# Minibinder substitutions against ribosomal protein bS20

A methionine surrounded by arginines and lysines marked the middle of the helical binding site on the target, small ribosomal subunit protein bS20 from Myxococcia.

Target sequence: MANHKDALKRNRQNIKRRMRNRHYRTMMRNRIKKLRALIDAGDKAAAEAALPETVSMIQRVAQKGIIHKRQAARRVSRLSHAVNGMG

Starting minibinder, 94 residues: SMSPLAELEALLASGDFSKKTMKKILKAAKKIVKNYGLDKSVFDKVKFWAAEYLKTKNEDYVRMIKGFAKDVAQLDAQIKAAGLKPGPAAAANS

Predicted structure:
């Protein structure tokens, strides 16, 4: 009885945690997609304006432990170079 | 009559994610959160994802709602295997 109760409590907590992580990961992904659409459209001014908020979101998601810091650094570097390299 | 979980699963399998269908999904999700004793923030996330799907048609949000249904189905199976009913707030008539 106690082992089932503990397992059910853990599963409810896991659902809450998964839902929170999905939320933050989705917010980050959508911010990145918006920035990439601006880069693809050649809108350098808009892309430069959107870059700081996008970087901040990626770093926040990594600080929360949702993605690895190495993955965050790769995404930030690739996006920064793509924006800086716009003609 | 169909349980809220079975209803949610059927709605998600329909492939129809119109505003009308999302309203039905949210009604089922609200009952599930109450019946299984899940935190209110879980429903807030499902509600947010449904709204964002209707705005953007980004299928990531539907995929996340399907993940919620799968997580609850696993919890439901554990409750039933233990010979129990859904959490204390989930009395049959509440």
């Amino acid at each position: 009885m106690a082992n089932h109760k503990d397992a059910l409590k853990r599963n409810r907590q896991n659902i809450k945690r998964r839902m929170r992580n999905r939320h933050y990961r989705t917010m980050m992904r959508n911010r990145i997609k918006k920035l990439r659409a601006l880069i693809d459209a050649g809108d350098k001014a808009a892309a430069e304006a959107a870059l700081p908020e996008t970087v901040s979101m990626i770093q926040r998601v990594a600080q929360k432990g949702i993605i690895h810091k190495r993955q965050a650094a790769r995404r930030v570097s690739r996006l920064s170079h793509a924006v800086n390299g716009m003609g | 009559s169909m349980s809220p979980l079975a209803e949610l699963e059927a709605l998600l399998a329909s492939g129809d994610f119109s505003k009308k269908t999302m309203k039905k999904i949210l009604k089922a999700a609200k009952k599930i959160v109450k019946n299984y004793g899940l935190d209110k923030s879980v429903f807030d996330k499902v509600k947010f994802w449904a709204a964002e799907y209707l705005k953007t048609k980004n299928e990531d949000y539907v995929r996340m709602i399907k993940g919620f249904a799968k997580d609850v189905a696993q919890l439901d199976a554990q409750i039933k295997a233990a010979g129990l009913k859904p959490g204390p707030a989930a009395a049959a008539n509440s």

All structures and binding effects here were computed and would need confirming by experiment.

In the starting model, binder V42, K45 and W49 from helix 3 and F68 from helix 4 gathered around that methionine, target M19. Helix 4 ran along the site from target K33 to H4. Each trial was built on the best design up to that point, called the working design, and compared with it.

## Trial 1: A6E/D39S

The predicted interaction of the A6E/D39S variant kept about the strength of the working design, and neither substitution was adopted. Binder position 6, in helix 1, had no lasting target contact either way. Loop residue D39 had formed a salt bridge with target K16, which serine only grazed.

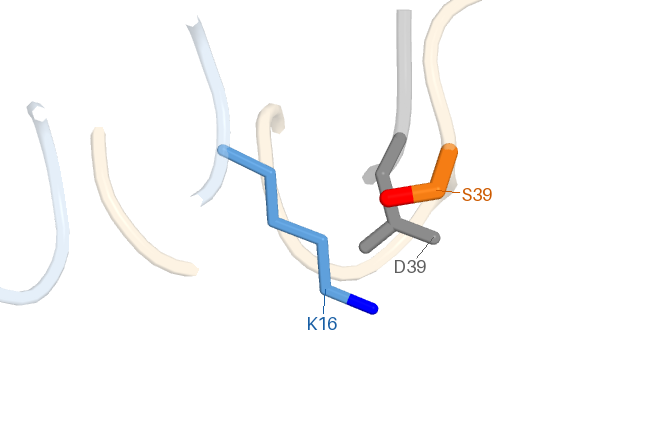
D39S beside target K16, with the old side chain gray, the new one orange and the target blue. Dashes in these pictures mark polar contacts in a single prediction; the text counts only contacts that most of the models share.

## Trial 2: D39S

For this binder, D39S alone was predicted to be roughly binding-neutral and was not kept. The packing and salt bridge with target K16 again faded, suggesting that this charge pair contributed little.

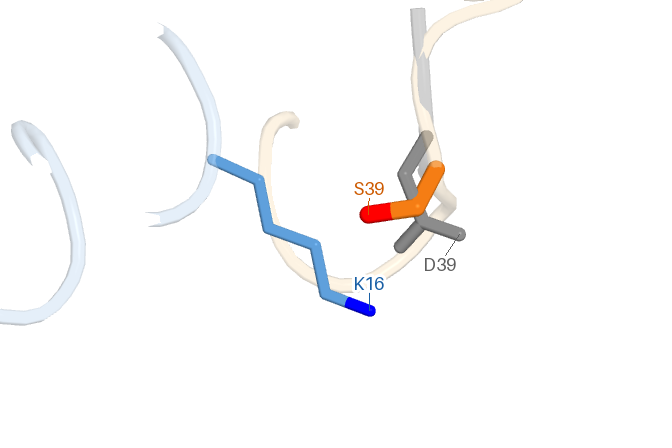
D39S with target K16.

## Trial 3: G67A

Basically, G67A pushed predicted binding upward, and it entered the working design. Glycine in binder helix 4 had scarcely reached target R22, whereas alanine packed against it. The added methyl group probably filled a small gap, and alanine's greater preference for helices may also have helped.

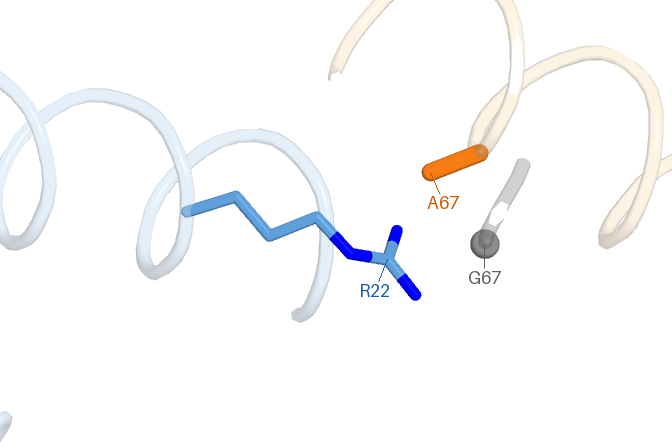
G67A with target R22.

## Trial 4: D39I/W49L

Benchmarked against the working design, D39I/W49L ranked far lower for predicted binding and was dropped. Binder I39 still touched target K16 but could not form a salt bridge. In helix 3, W49 had rested against target M19 and H23 and hydrogen-bonded to H23, while leucine merely brushed M19. Since losing the salt bridge had been tolerated before, W49L was the likelier cause, though it was not tested alone.

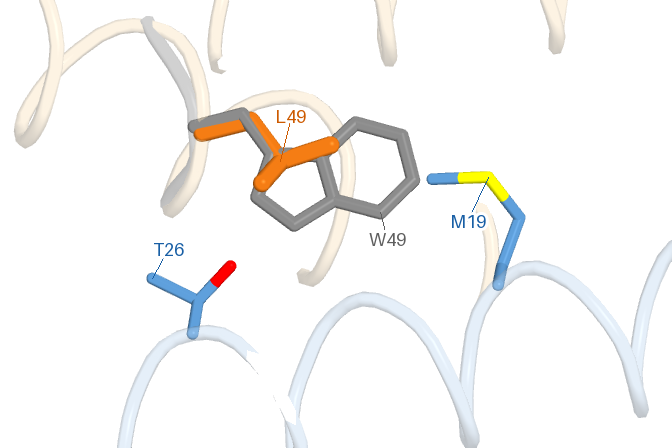
W49L with target M19 and T26, the old binder laid onto the new pose.

## Trial 5: V42I/L75K

The modelled interaction of V42I/L75K lost a great deal of strength against the working design, and the pair was discarded. Binder I42 preserved valine's contacts with target K16 and M19. In helix 4, K75 still met target N11 and I15 but no longer R12, which also lost its backbone hydrogen bond with binder Y36. Lysine plausibly suited this partly hydrophobic, positively charged patch poorly, although V42I may have contributed.

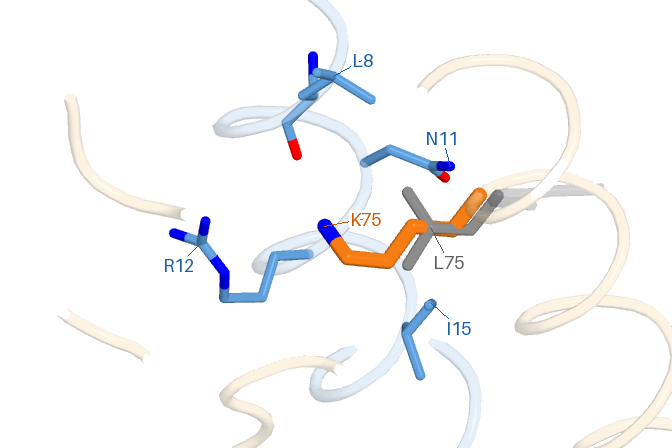
L75K with target L8, N11, R12 and I15.

## Trial 6: W49Y

For this binder, W49Y was about binding-neutral in the predictions, so tryptophan stayed. Tyrosine reproduced the packing against target M19 and H23 and the hydrogen bond to H23. Another aromatic ring with a polar group apparently could do the same job.

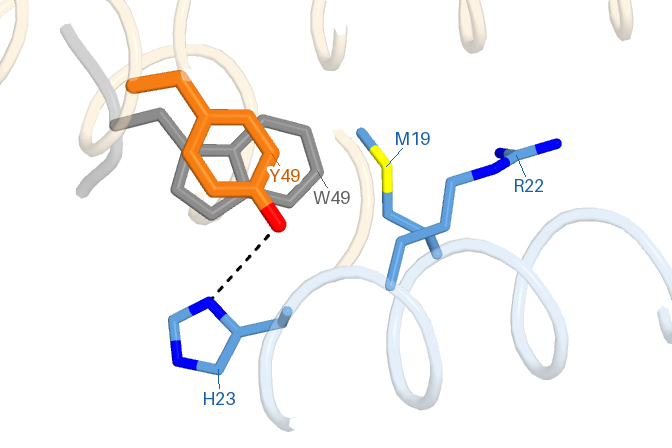
W49Y with target M19, R22 and H23.

## Trial 7: D60S/A91W

Basically, D60S/A91W left predicted binding where it was, and neither was retained. In binder helix 4, serine gave up aspartate's salt bridge with target R29 and only skimmed T26 and N30. In helix 5, tryptophan leaned on target R12 as alanine had. Either both changes mattered little or their effects cancelled.

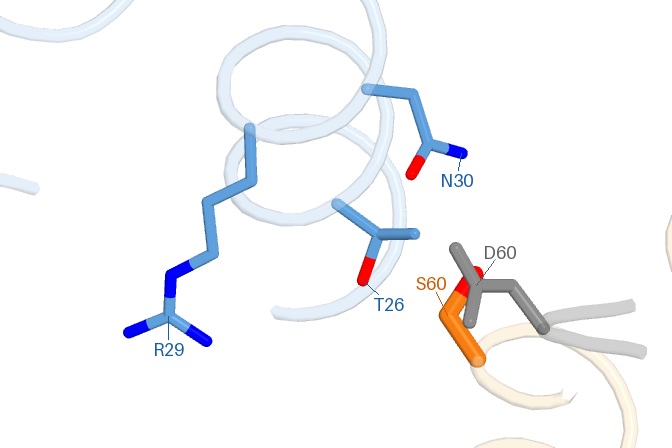
D60S with target T26, R29 and N30.

## Trial 8: K45E

Benchmarked against the working design, K45E ranked lower for computed binding and was rejected. Lysine in binder helix 3 had lain against target H23, whereas glutamate formed a salt bridge with target R20. The packing of lysine's long side chain may have been worth more than the new charge pair, even on so basic a target.

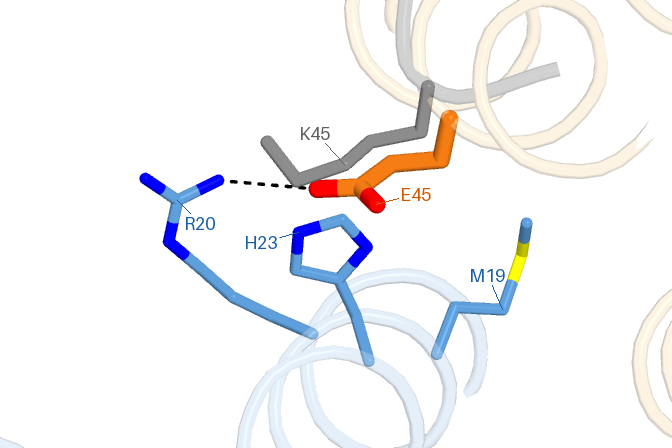
K45E with target M19, R20 and H23.

## Trial 9: G37K/V42D

The predicted interaction of G37K/V42D gained strength over the working design, and both substitutions were carried forward. Binder loop residue K37 settled against target R12, which glycine had hardly reached. D42 kept valine's contact with target M19 but not K16. Elsewhere, binder K45 gained packing against M19 and Y61 a hydrogen bond to target N30. The extra packing or an acidic group near a basic surface could have helped, but neither substitution was isolated.

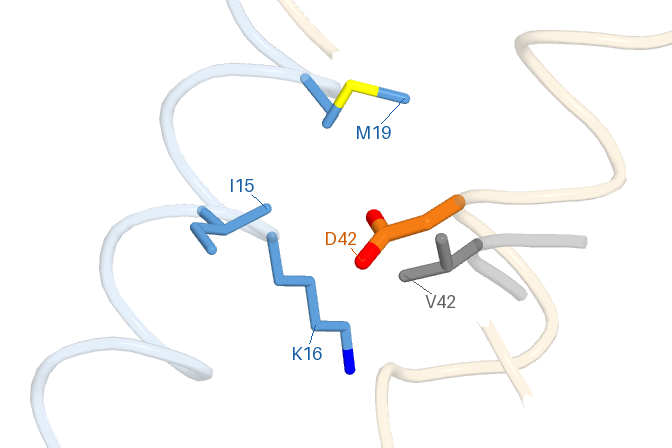
V42D with target I15, K16 and M19.

## Trial 10: D42N/F68N

For this binder, D42N/F68N was predicted to hinder binding severely and was set aside. Both original residues had touched target M19, but the variant could not be placed reliably on the target. Swapping a hydrophobic ring for a small amide may have undermined that packing, though losing the charge at binder position 42 could also have mattered.

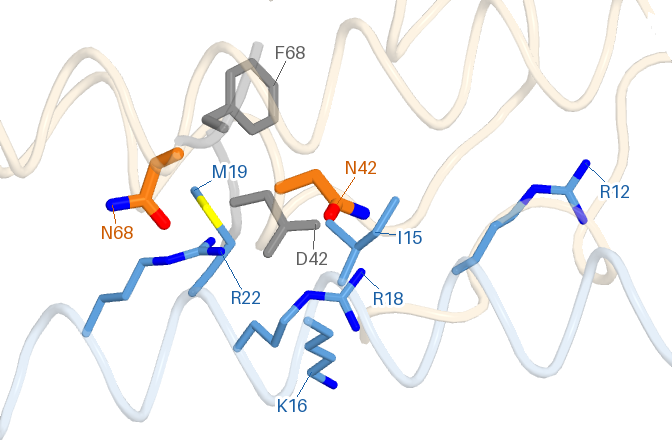
D42N/F68N laid onto the earlier design's pose, with target R12, I15, K16, R18, M19 and R22.

## Trial 11: A77K

Basically, A77K moved computed binding neither up nor down, and alanine remained. Although this position lay in binder helix 4, neither side chain engaged the target consistently.

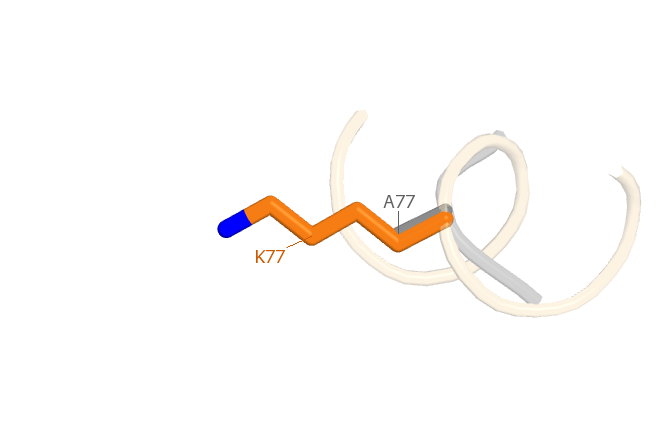
A77K, with no target residue close enough to draw.

## Trial 12: D42Y/L75G

Benchmarked against the working design, D42Y/L75G ranked far lower for predicted binding and went no further. Binder D42 had contacted target M19, and L75 had covered target N11 and I15. No dependable arrangement emerged for the variant, so the cause remained uncertain. Tyrosine may have crowded the interface, while glycine removed a hydrophobic side chain and may have loosened helix 4.

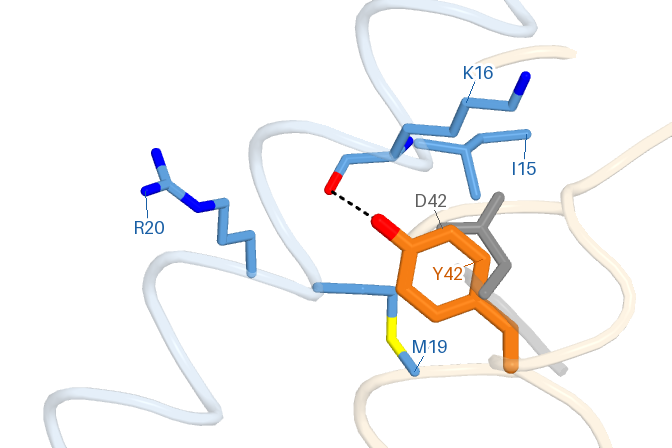
D42Y with target I15, K16, M19 and R20.

## Trial 13: A92K

The modelled interaction of A92K roughly matched the working design in strength, and the substitution was left out. Alanine in binder helix 5 had no persistent target contact, and lysine made only a glancing one with target K5.

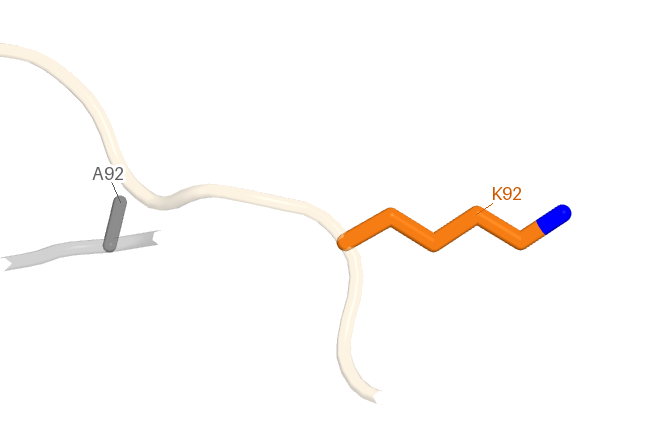
A92K, the old binder laid onto the new pose, with no target residue near enough to draw.

## Trial 14: W49Y/F68I

For this binder, W49Y/F68I hindered predicted binding and was not adopted. Binder Y49 held the hydrogen bond to target H23 but lacked tryptophan's packing against M19 and H23. Binder I68 still reached M19, while K45 lost touch with it. W49Y had been tolerated in an earlier working design, which pointed to F68I or the combination weakening the fit around the methionine.

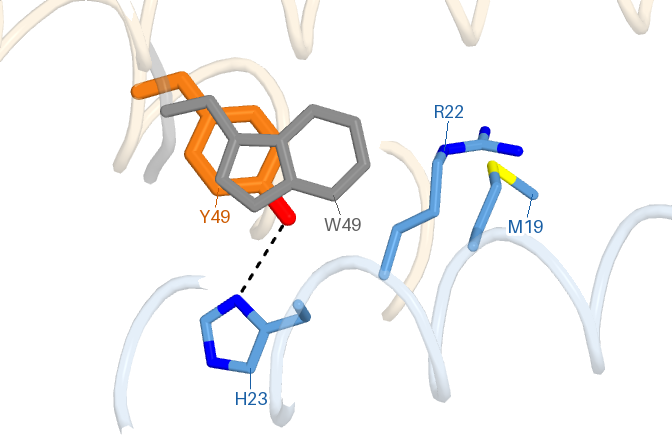
W49Y with target M19, R22 and H23.

## Trial 15: A82E

Basically, A82E made little difference to predicted binding and was not kept. Glutamate in binder helix 4 retained the packing against target H4 and added a hydrogen bond to it, while binder Q78 lost contact with target L8. Water may have competed for a bond at this edge of the site.

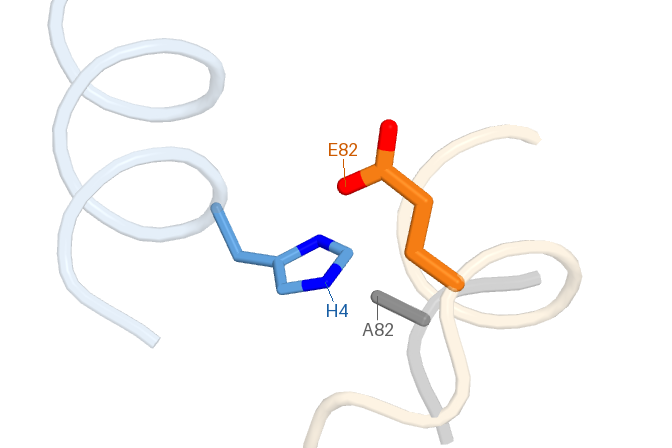
A82E with target H4.

## Trial 16: Q78M/A82Q

Benchmarked against the working design, Q78M/A82Q ranked about equally for computed binding, so the design stood. In binder helix 4, M78 traded glutamine's hydrogen bond to target N11 for packing against A7 and N11, keeping contact with L8. Binder Q82 touched target H4 as alanine had. The wider packing may have offset the lost bond.

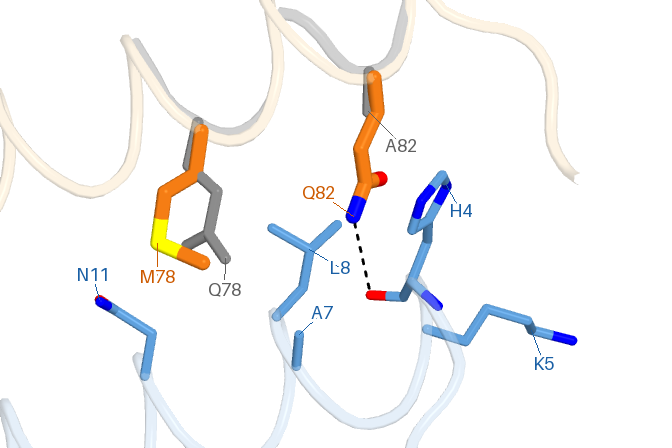
Q78M/A82Q with target H4, K5, A7, L8 and N11.

## Trial 17: F68L

The predicted interaction of F68L was about as strong as that of the working design, and phenylalanine stayed. Leucine likewise sat against target M19, suggesting that this binder position did not need an aromatic ring.

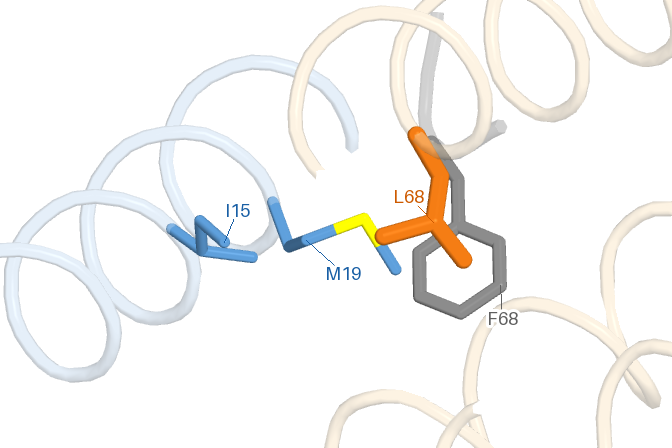
F68L with target I15 and M19.

## Trial 18: Q78R

For this binder, Q78R was computed to be essentially binding-neutral and was not taken up. Arginine lay against target N11, giving up glutamine's hydrogen bond to it and the contact with target L8. Neither interaction appeared essential.

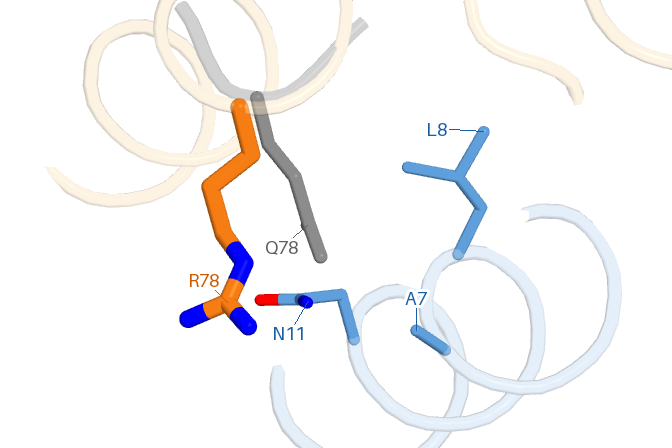
Q78R with target A7, L8 and N11.

## The final design

The best design overall was the one from trial 9, carrying G37K/V42D/G67A. It ranked far above the start for predicted binding, and its interface was modelled with confidence.

Final sequence: SMSPLAELEALLASGDFSKKTMKKILKAAKKIVKNYKLDKSDFDKVKFWAAEYLKTKNEDYVRMIKAFAKDVAQLDAQIKAAGLKPGPAAAANS

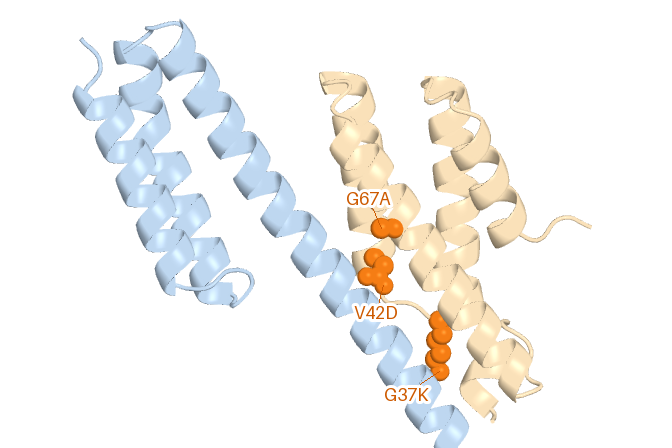
The whole final complex, target pale blue and binder pale orange, with the side chains changed by G37K/V42D/G67A as orange spheres.

## What the predictions favored

The predictions favored close packing around target M19 and H23. That meant an aromatic side chain able to hydrogen-bond at binder position 49 (tryptophan or tyrosine), phenylalanine or leucine at 68, and lysine over glutamate at 45. They also preferred alanine to glycine at 67, against target R22, and favored K37 with D42 as a pair.

Binder L75, against target N11 and I15, looked worth preserving, since both variants that replaced it fared far worse, though each carried a second substitution. Binder D71 formed salt bridges with target R18 and R22, and binder N58 and Y61 hydrogen-bonded to target N30, but these were never varied. Positions 77, 78, 82 and 92 tolerated the substitutions tried, and 39 accepted serine.

The changes to avoid, inferred mostly from paired substitutions, were leucine at 49, asparagine and possibly isoleucine at 68, and lysine or glycine at 75. Despite the target's strong positive charge, the predictions did not favor giving up packing to gain a salt bridge.